Side-chain edits in a minibinder against a Rhodomicrobium NUDIX hydrolase

A phenylalanine on one of the target's helices sits in the middle of this site, with a leucine, several charged side chains and a glycine-rich loop around it. The target is a NUDIX hydrolase from Rhodomicrobium, and the binder is a 79-residue miniprotein. All structures and binding effects described here are computed predictions, and experiments might tell a different story.

Target sequence: MSSFYPRAGVSIAVFRGSAVLLVRRGKAPYAGMWSLPGGAVLLGETAREAAGRELFEETGFLASALTLGDVADALARDDEGAVAVHYMIAVFAAEDVTGVLAAGGDAAEARFFTDEQRVRLVCTPGLETAIGNAKAALSKGSS

Starting binder sequence: QTIQELFLFQLRKGTPKILEVAIKQVEFLLKAADDGDDEALNVSLSEEDLEEFRVALKELKKYEGKPSYDLRPIEEVFQ

Folding the sequences together gives this model.
Amino acid sequence: MSSFYPRAGVSIAVFRGSAVLLVRRGKAPYAGMWSLPGGAVLLGETAREAAGRELFEETGFLASALTLGDVADALARDDEGAVAVHYMIAVFAAEDVTGVLAAGGDAAEARFFTDEQRVRLVCTPGLETAIGNAKAALSKGSS
Amino acid sequence: QTIQELFLFQLRKGTPKILEVAIKQVEFLLKAADDGDDEALNVSLSEEDLEEFRVALKELKKYEGKPSYDLRPIEEVFQ
Repeated sequence: MSSFYPRAGVSIAVFRGSAVLLVRRGKAPYAGMWSLPGGAVLLGETAREAAGRELFEETGFLASALTLGDVADALARDDEGAVAVHYMIAVFAAEDVTGVLAAGGDAAEARFFTDEQRVRLVCTPGLETAIGNAKAALSKGSS
Repeated sequence: QTIQELFLFQLRKGTPKILEVAIKQVEFLLKAADDGDDEALNVSLSEEDLEEFRVALKELKKYEGKPSYDLRPIEEVFQ
């Protein structure tokens, strides 16, 4: 049941060269907007398990390693100031994924975009910060 | 960690949604290998790997549309 607490979520930034994997949301909130693959953490799974599951469900990809890159807050209020959306989101980064890319689950579309290609997209709030922090985390881990 | 091991990890969730995605992924993987489509296939698979996935696909399809599935035959194939 809804509670006095934020919900736990995950997102996964998969990098392939200079490009990042995004999904186009098929359902509200933000239907039609681009975001990282992700979703709610289910009862009984760790954040890392949820990240792997959501990535597989929405894109078909399997990641052998997930690096924690950020903890983001998705907090939005309505016109009266009441909390309408509140998630705490663990943002993971990955590079070495396997499988054949195919949009699934609640994702209507999935594609890799370079930074330049991404400029034209209508994206969910906070996406650029999440991508940047995820990319930075991989750079620190790969030296 | 092999693609087979990563695949089994997700299948152990035991849900129809995971089963549906798994079937489609194996079908895509086998088609990409048959077509020689290296761009779509982000993994190098031996002929033995491909045969394992062919058998796994037949087993997974037995459960299509059902609420749950038995992984034991697939675990044996991937050994």

The starting binder, our first working design, surrounds target Phe56 with Phe7 and Gln10 from helix 1 and Ile18, Val21, Ala22 and Gln25 from helix 2. Binder Leu6 lies against target Leu62 and Ser64, while binder Gln25, Phe28, Asn42 and Val43 meet the target loop between Val97 and Ala102.

1. With tryptophan in place of both Phe7 and Val21 in the binder, predicted affinity decreases sharply. The original side chains both touch target Phe56, with Phe7 also reaching target Leu62 and Val21 reaching target Glu57. The variant cannot be placed reliably on the target. Two indole rings probably overfill the space around Phe56, though their effects cannot be separated.

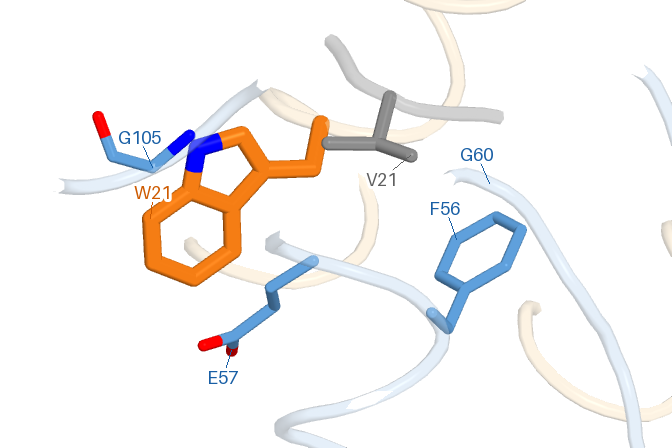
Tryptophan in place of binder Val21, with the old side chain gray, the new one orange, and target Phe56, Glu57, Gly60 and Gly105 blue. Only one of the repeated predictions is pictured each time, with dashes for its possible hydrogen bonds; a bond that most other predictions lack is treated as absent in the text.

2. Threonine in place of binder Ile3, together with alanine in place of Phe7, is predicted to diminish binding greatly. On helix 1, Ile3 only grazes target Leu62 and Thr98, whereas Phe7 rests against target Phe56 and Leu62. Both edits remove hydrophobic surface, which may be why no convincing bound arrangement emerges.

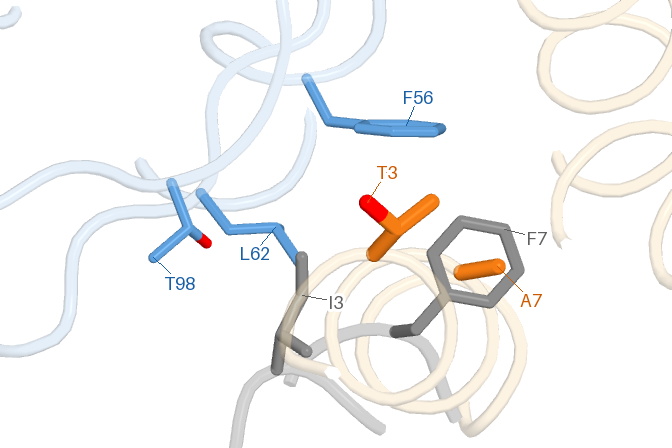
Alanine in place of binder Phe7 and threonine in place of Ile3, beside target Phe56, Leu62 and Thr98.

3. Tryptophan in place of binder Ile18 brings a large decrease in predicted affinity. The isoleucine, on helix 2, fits against target Phe56 and Glu57, and the variant has no dependable docking geometry. A rigid double ring is likely too much to accommodate so close to the target helix.

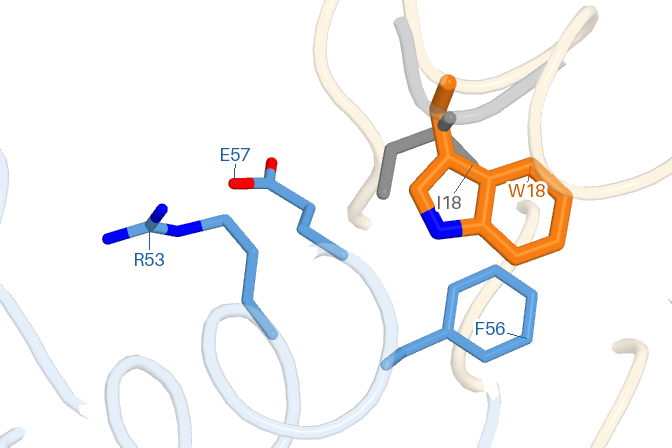
Tryptophan in place of binder Ile18, overlaid on the working design's pose with target Arg53, Phe56 and Glu57.

4. Putting tyrosine in place of binder Gln25 and threonine in place of Val43 decreases predicted affinity. Gln25, on helix 2, contacts target Phe56 and Gly60 and hydrogen-bonds to the backbone of target Val100. Tyrosine keeps Phe56, reaches target Leu62, Thr98 and Gly99, and bonds to Thr98 instead, while the loop threonine loses most of the valine's contact with Thr98. Helix 1 gains contacts elsewhere, but binder Leu6, Ile18 and Phe28 come away from target Leu62, Phe56 and Ala102, respectively. The new contacts apparently fail to repay those lost.

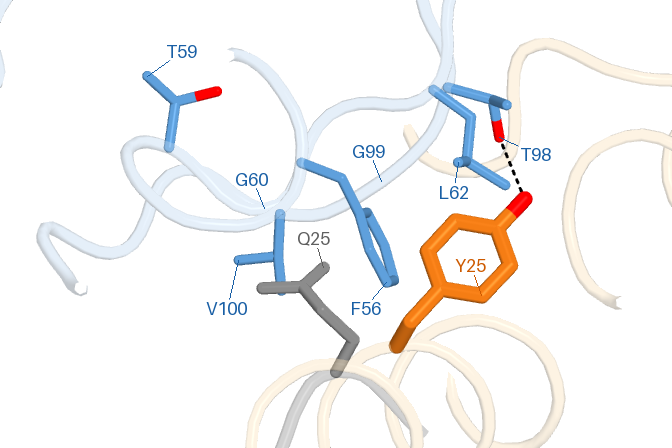
Tyrosine in place of binder Gln25, among target Phe56, Gly60, Leu62, Thr98, Gly99 and Val100.

5. Valine in place of binder Leu6 is predicted to diminish binding severely. The leucine extends from helix 1 to target Leu62 and Ser64; with valine, the binder's position becomes uncertain. Valine is shorter and branches next to the backbone, so it may both fall short of the target and sit less comfortably in a helix.

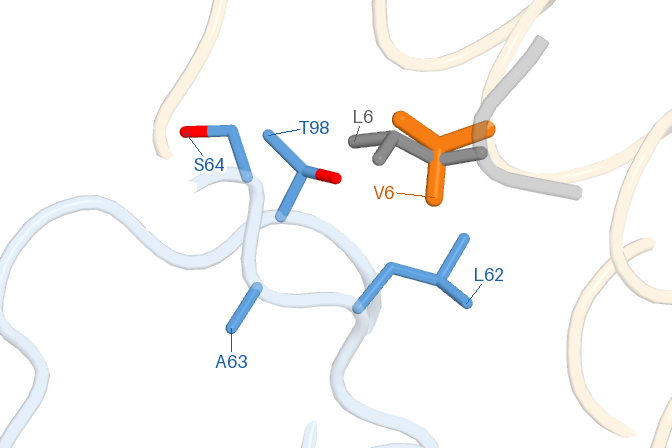
Valine in place of binder Leu6, superposed on the working design's pose near target Leu62, Ala63, Ser64 and Thr98.

6. When the binder carries tyrosine in place of Leu6 and valine in place of Phe28, predicted affinity decreases steeply. Tyrosine still meets target Leu62 and Ser64. On helix 2, valine keeps the phenylalanine's contact with target Val100 but loses target Ala102. These modest differences do not explain so large a drop, and neither edit is tested alone.

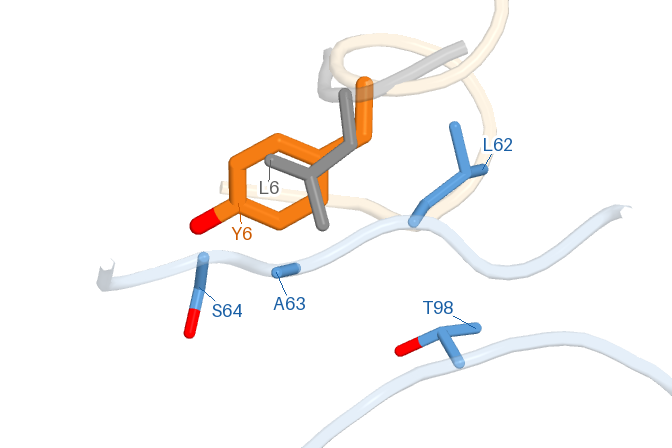
Tyrosine in place of binder Leu6, with target Leu62, Ala63, Ser64 and Thr98.

7. Arginine in place of binder Gln10 greatly decreases predicted affinity. The neutral glutamine on helix 1 lies against target Phe56, and the variant finds no well-defined placement. Arginine brings extra length and a positive charge near target Arg53, so crowding and repulsion are both plausible causes.

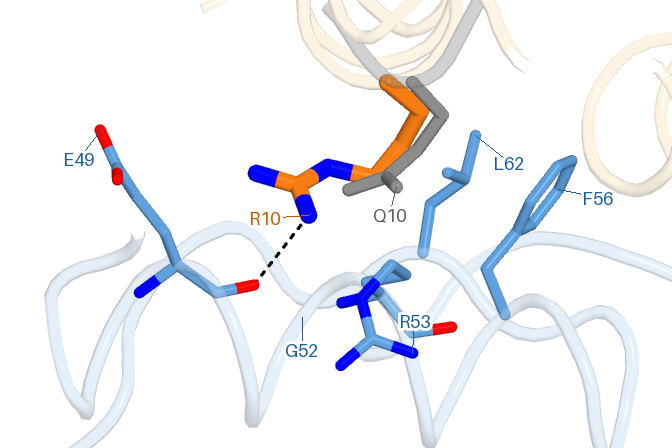
Arginine in place of binder Gln10, near target Glu49, Gly52, Arg53, Phe56 and Leu62.

8. The variant with histidine in place of binder Ile18 and aspartate in place of Leu29 shows a large decrease in predicted affinity. Ile18 contacts target Phe56 and Glu57, while Leu29, farther along helix 2, just brushes target Val100. The new complex is too uncertain to assign contacts. As with tryptophan, a ring may fit poorly at position 18, but the added negative charge could also be responsible.

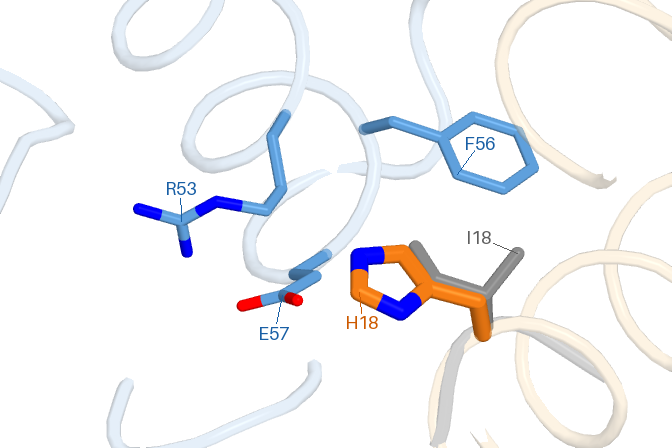
Histidine in place of binder Ile18, laid over the working design's pose beside target Arg53, Phe56 and Glu57.

9. Threonine in place of binder Ile3, now on its own, is predicted to diminish binding drastically. Although the isoleucine only skims target Leu62 and Thr98, the variant has no trustworthy bound position. Such light contacts hardly explain this; perhaps the hydrophobic side chain also helps seat helix 1 within the binder. Since this edit suffices for a large loss, variant 2 says little about alanine at position 7.

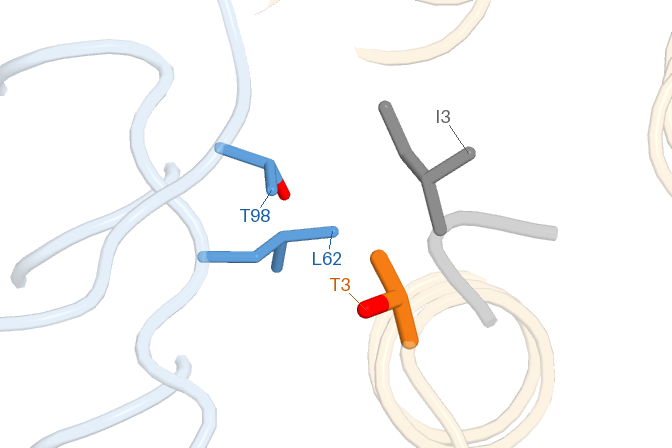
Threonine in place of binder Ile3, next to target Leu62 and Thr98.

10. With alanine in place of binder Phe28, predicted affinity increases. The methyl group keeps the contact with target Val100 and gives up target Ala102, and binder Gln25 now settles against Val100 too. Removing the ring may let helix 2 fit the target loop more closely. This also casts suspicion on the tyrosine in variant 6, although valine need not behave like alanine. This variant becomes the working design.

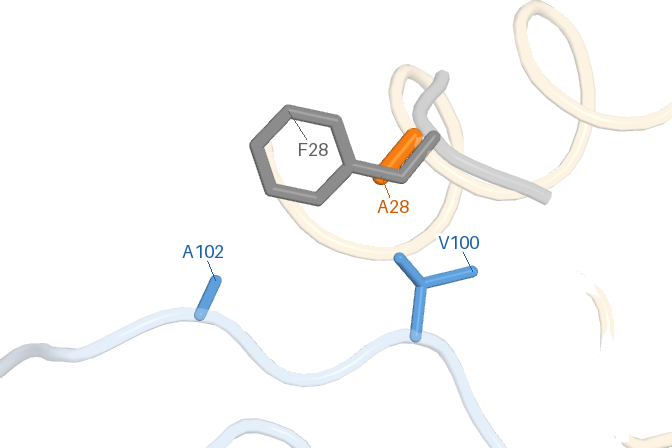
Alanine in place of binder Phe28, facing target Val100 and Ala102.

11. Glutamine in place of binder Leu6, combined with histidine in place of Lys13, is predicted to diminish binding. Glutamine holds on to target Leu62 but not Ser64. The lysine forms a salt bridge with target Glu45 while lying near the like charge of target Arg53; histidine loses the bridge and only grazes Arg53. At target Glu57, binder Thr15 gains a hydrogen bond and binder Lys17 loses contact. Either helix 1 edit could account for the decline.

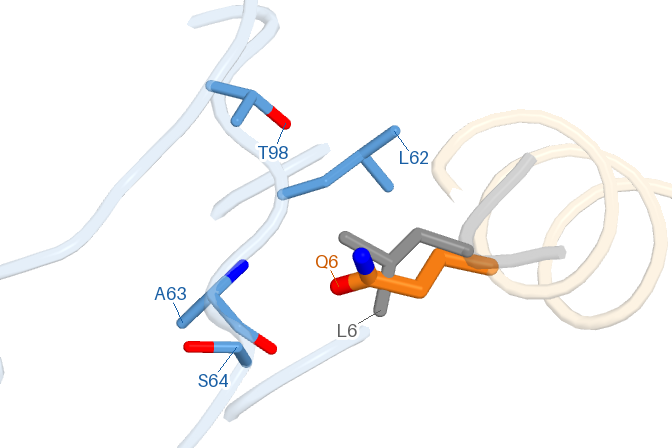
Glutamine in place of binder Leu6, alongside target Leu62, Ala63, Ser64 and Thr98.

12. Leucine in place of binder Phe7 and arginine in place of Lys24 are together predicted to boost binding. Leucine touches target Phe56 and Leu62 just as phenylalanine does, and neither lysine nor arginine at position 24 on helix 2 engages the target consistently. The smaller leucine may fit more easily, but the contacts do not show which edit helps. Both pass into the working design.

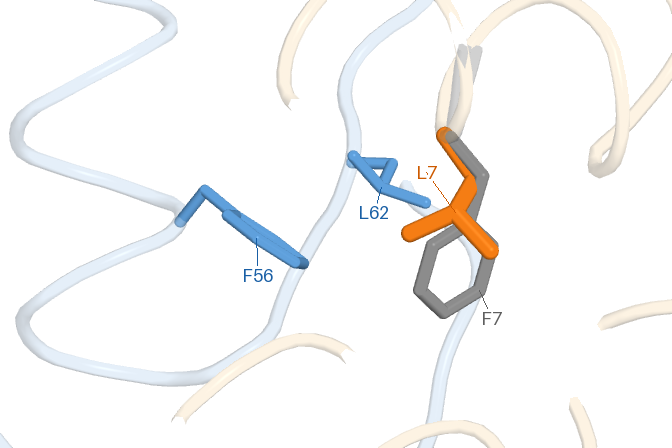
Leucine in place of binder Phe7, with target Phe56 and Leu62.

13. Alanine in place of binder Val21 increases predicted affinity. Valine touches target Phe56 and Glu57, and alanine only Phe56, but its neighbours on helix 2 gain: binder Lys17 forms a salt bridge with target Asp106, and binder Arg24 hydrogen-bonds to the backbone of target Glu57. Binder Ile3 also picks up target Thr98, while binder Val43 leaves Thr98 and binder Leu29 eases off target Gly99. The smaller side chain plausibly lets the helix approach until its long basic residues reach partners. The working design takes this edit.

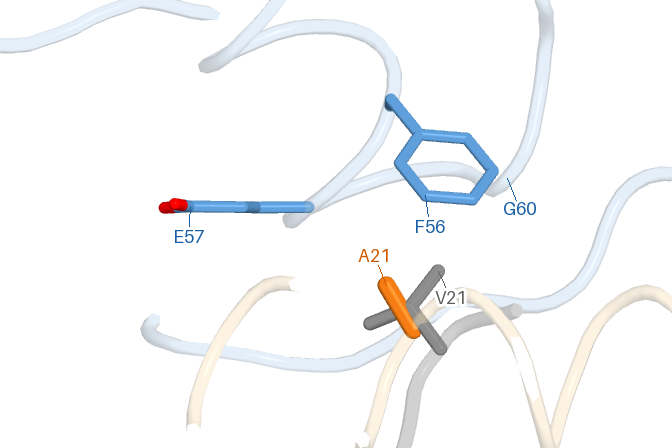
Alanine in place of binder Val21, opposite target Phe56, Glu57 and Gly60.

14. Serine in place of binder Asn42 leaves predicted affinity essentially unchanged. From a binder loop, the asparagine hydrogen-bonds to the backbone of target Val97 and Gly99 and leans on target Thr98. Serine retains only the Gly99 bond, suggesting that the other interactions add little net benefit. The working design keeps asparagine.

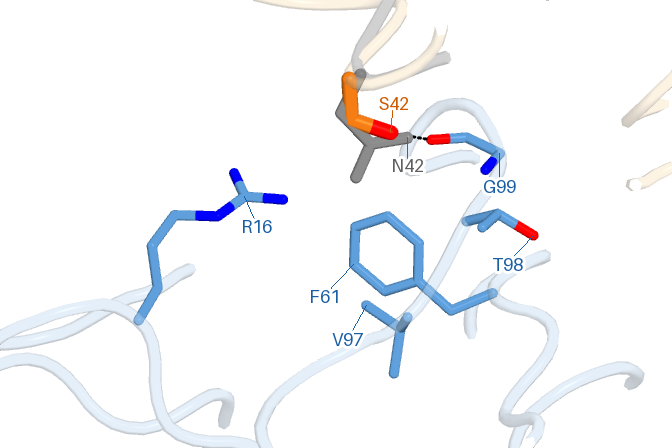
Serine in place of binder Asn42, near target Arg16, Phe61, Val97, Thr98 and Gly99.

15. With isoleucine in place of binder Leu29, predicted binding stays about the same. Leucine lightly touches target Gly99 and Val100, isoleucine only Val100, and binder Asn42 loses its bond to the backbone of target Val97. This fringe position seems to accept either isomer, and the edit is not carried forward.

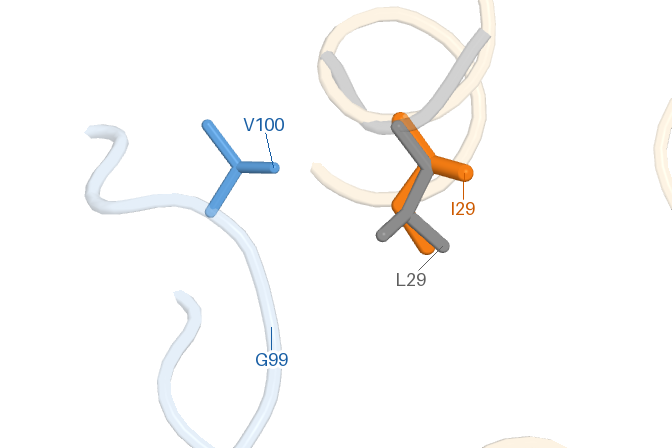
Isoleucine in place of binder Leu29, beside target Gly99 and Val100.

16. Isoleucine in place of binder Leu7 makes little difference to predicted affinity. In the current working design, leucine rests on target Phe56, whereas isoleucine favors target Leu62. Binder Ile18 gains target Arg53, while binder Ile3 loses target Thr98 and binder Leu6 loses target Ser64. The exchanges appear to balance, and leucine stays.

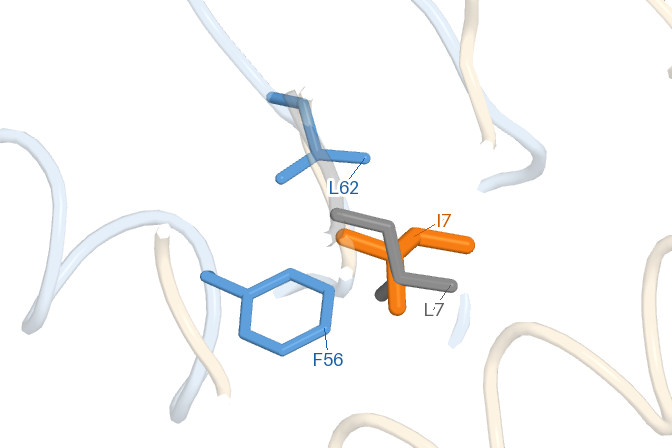
Isoleucine in place of binder Leu7, next to target Phe56 and Leu62.

17. For leucine in place of binder Asn42, predicted affinity holds roughly level. Leucine's side chain cannot hydrogen-bond to the backbone of target Val97 and Gly99, and it leaves target Thr98 to lie against target Arg16 and Phe61. Nonpolar contact may compensate for the lost bonds, or the position may simply contribute little. Asparagine is retained.

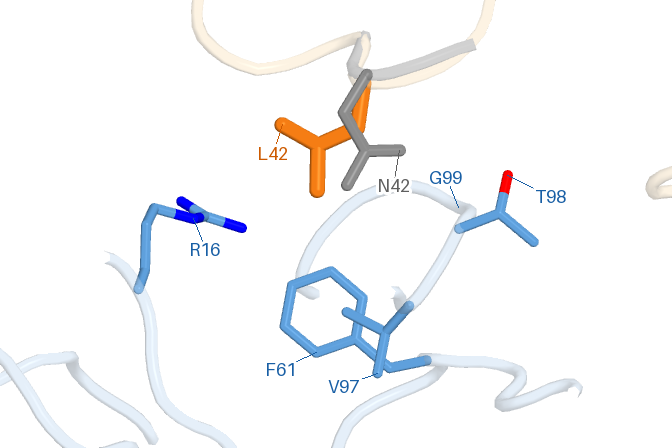
Leucine in place of binder Asn42, among target Arg16, Phe61, Val97, Thr98 and Gly99.

The best design overall is variant 13, with leucine in place of Phe7, alanine in place of Val21, arginine in place of Lys24 and alanine in place of Phe28. Its predicted binding is far better than that of the start, and its interface is modelled with confidence.

Final binder sequence: QTIQELLLFQLRKGTPKILEAAIRQVEALLKAADDGDDEALNVSLSEEDLEEFRVALKELKKYEGKPSYDLRPIEEVFQ

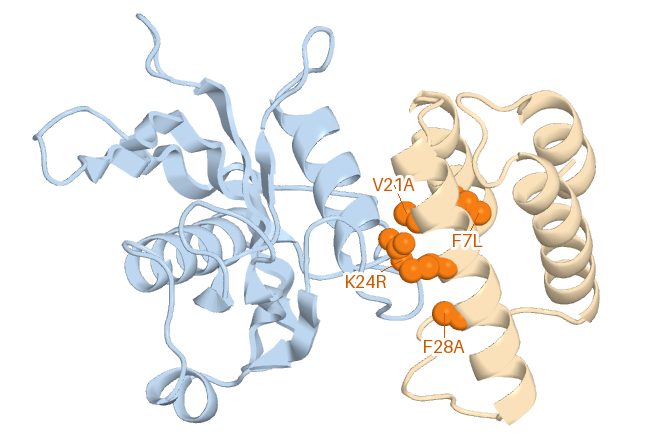
The whole final complex, with the target pale blue, the binder pale orange and the side chains that differ from the start as orange spheres.

The predictions favor a binder that encloses target Phe56 with small and medium side chains: leucine or isoleucine at position 7, glutamine at 10, isoleucine at 18 and alanines at 21 and 22. On helix 1, they favor keeping binder Ile3 by target Thr98 and binder Leu6 against target Leu62 and Ser64. On helix 2, alanine is preferred at both 21 and 28, probably because it allows a closer fit. Polar contacts surround this core, with binder Gln25 bonding to the backbone of target Gly60 and Val100, binder Arg24 to the backbone of target Glu57, and binder Lys17 pairing with target Asp106. Binder positions 29 and 42 tolerate the single edits tried.

The edits to avoid, on these predictions, are threonine at 3, valine at 6, arginine at 10 and tryptophan at 18. Tryptophan at 7 or 21 and tyrosine at 6 or 25 are also suspect, though each appears only alongside another edit.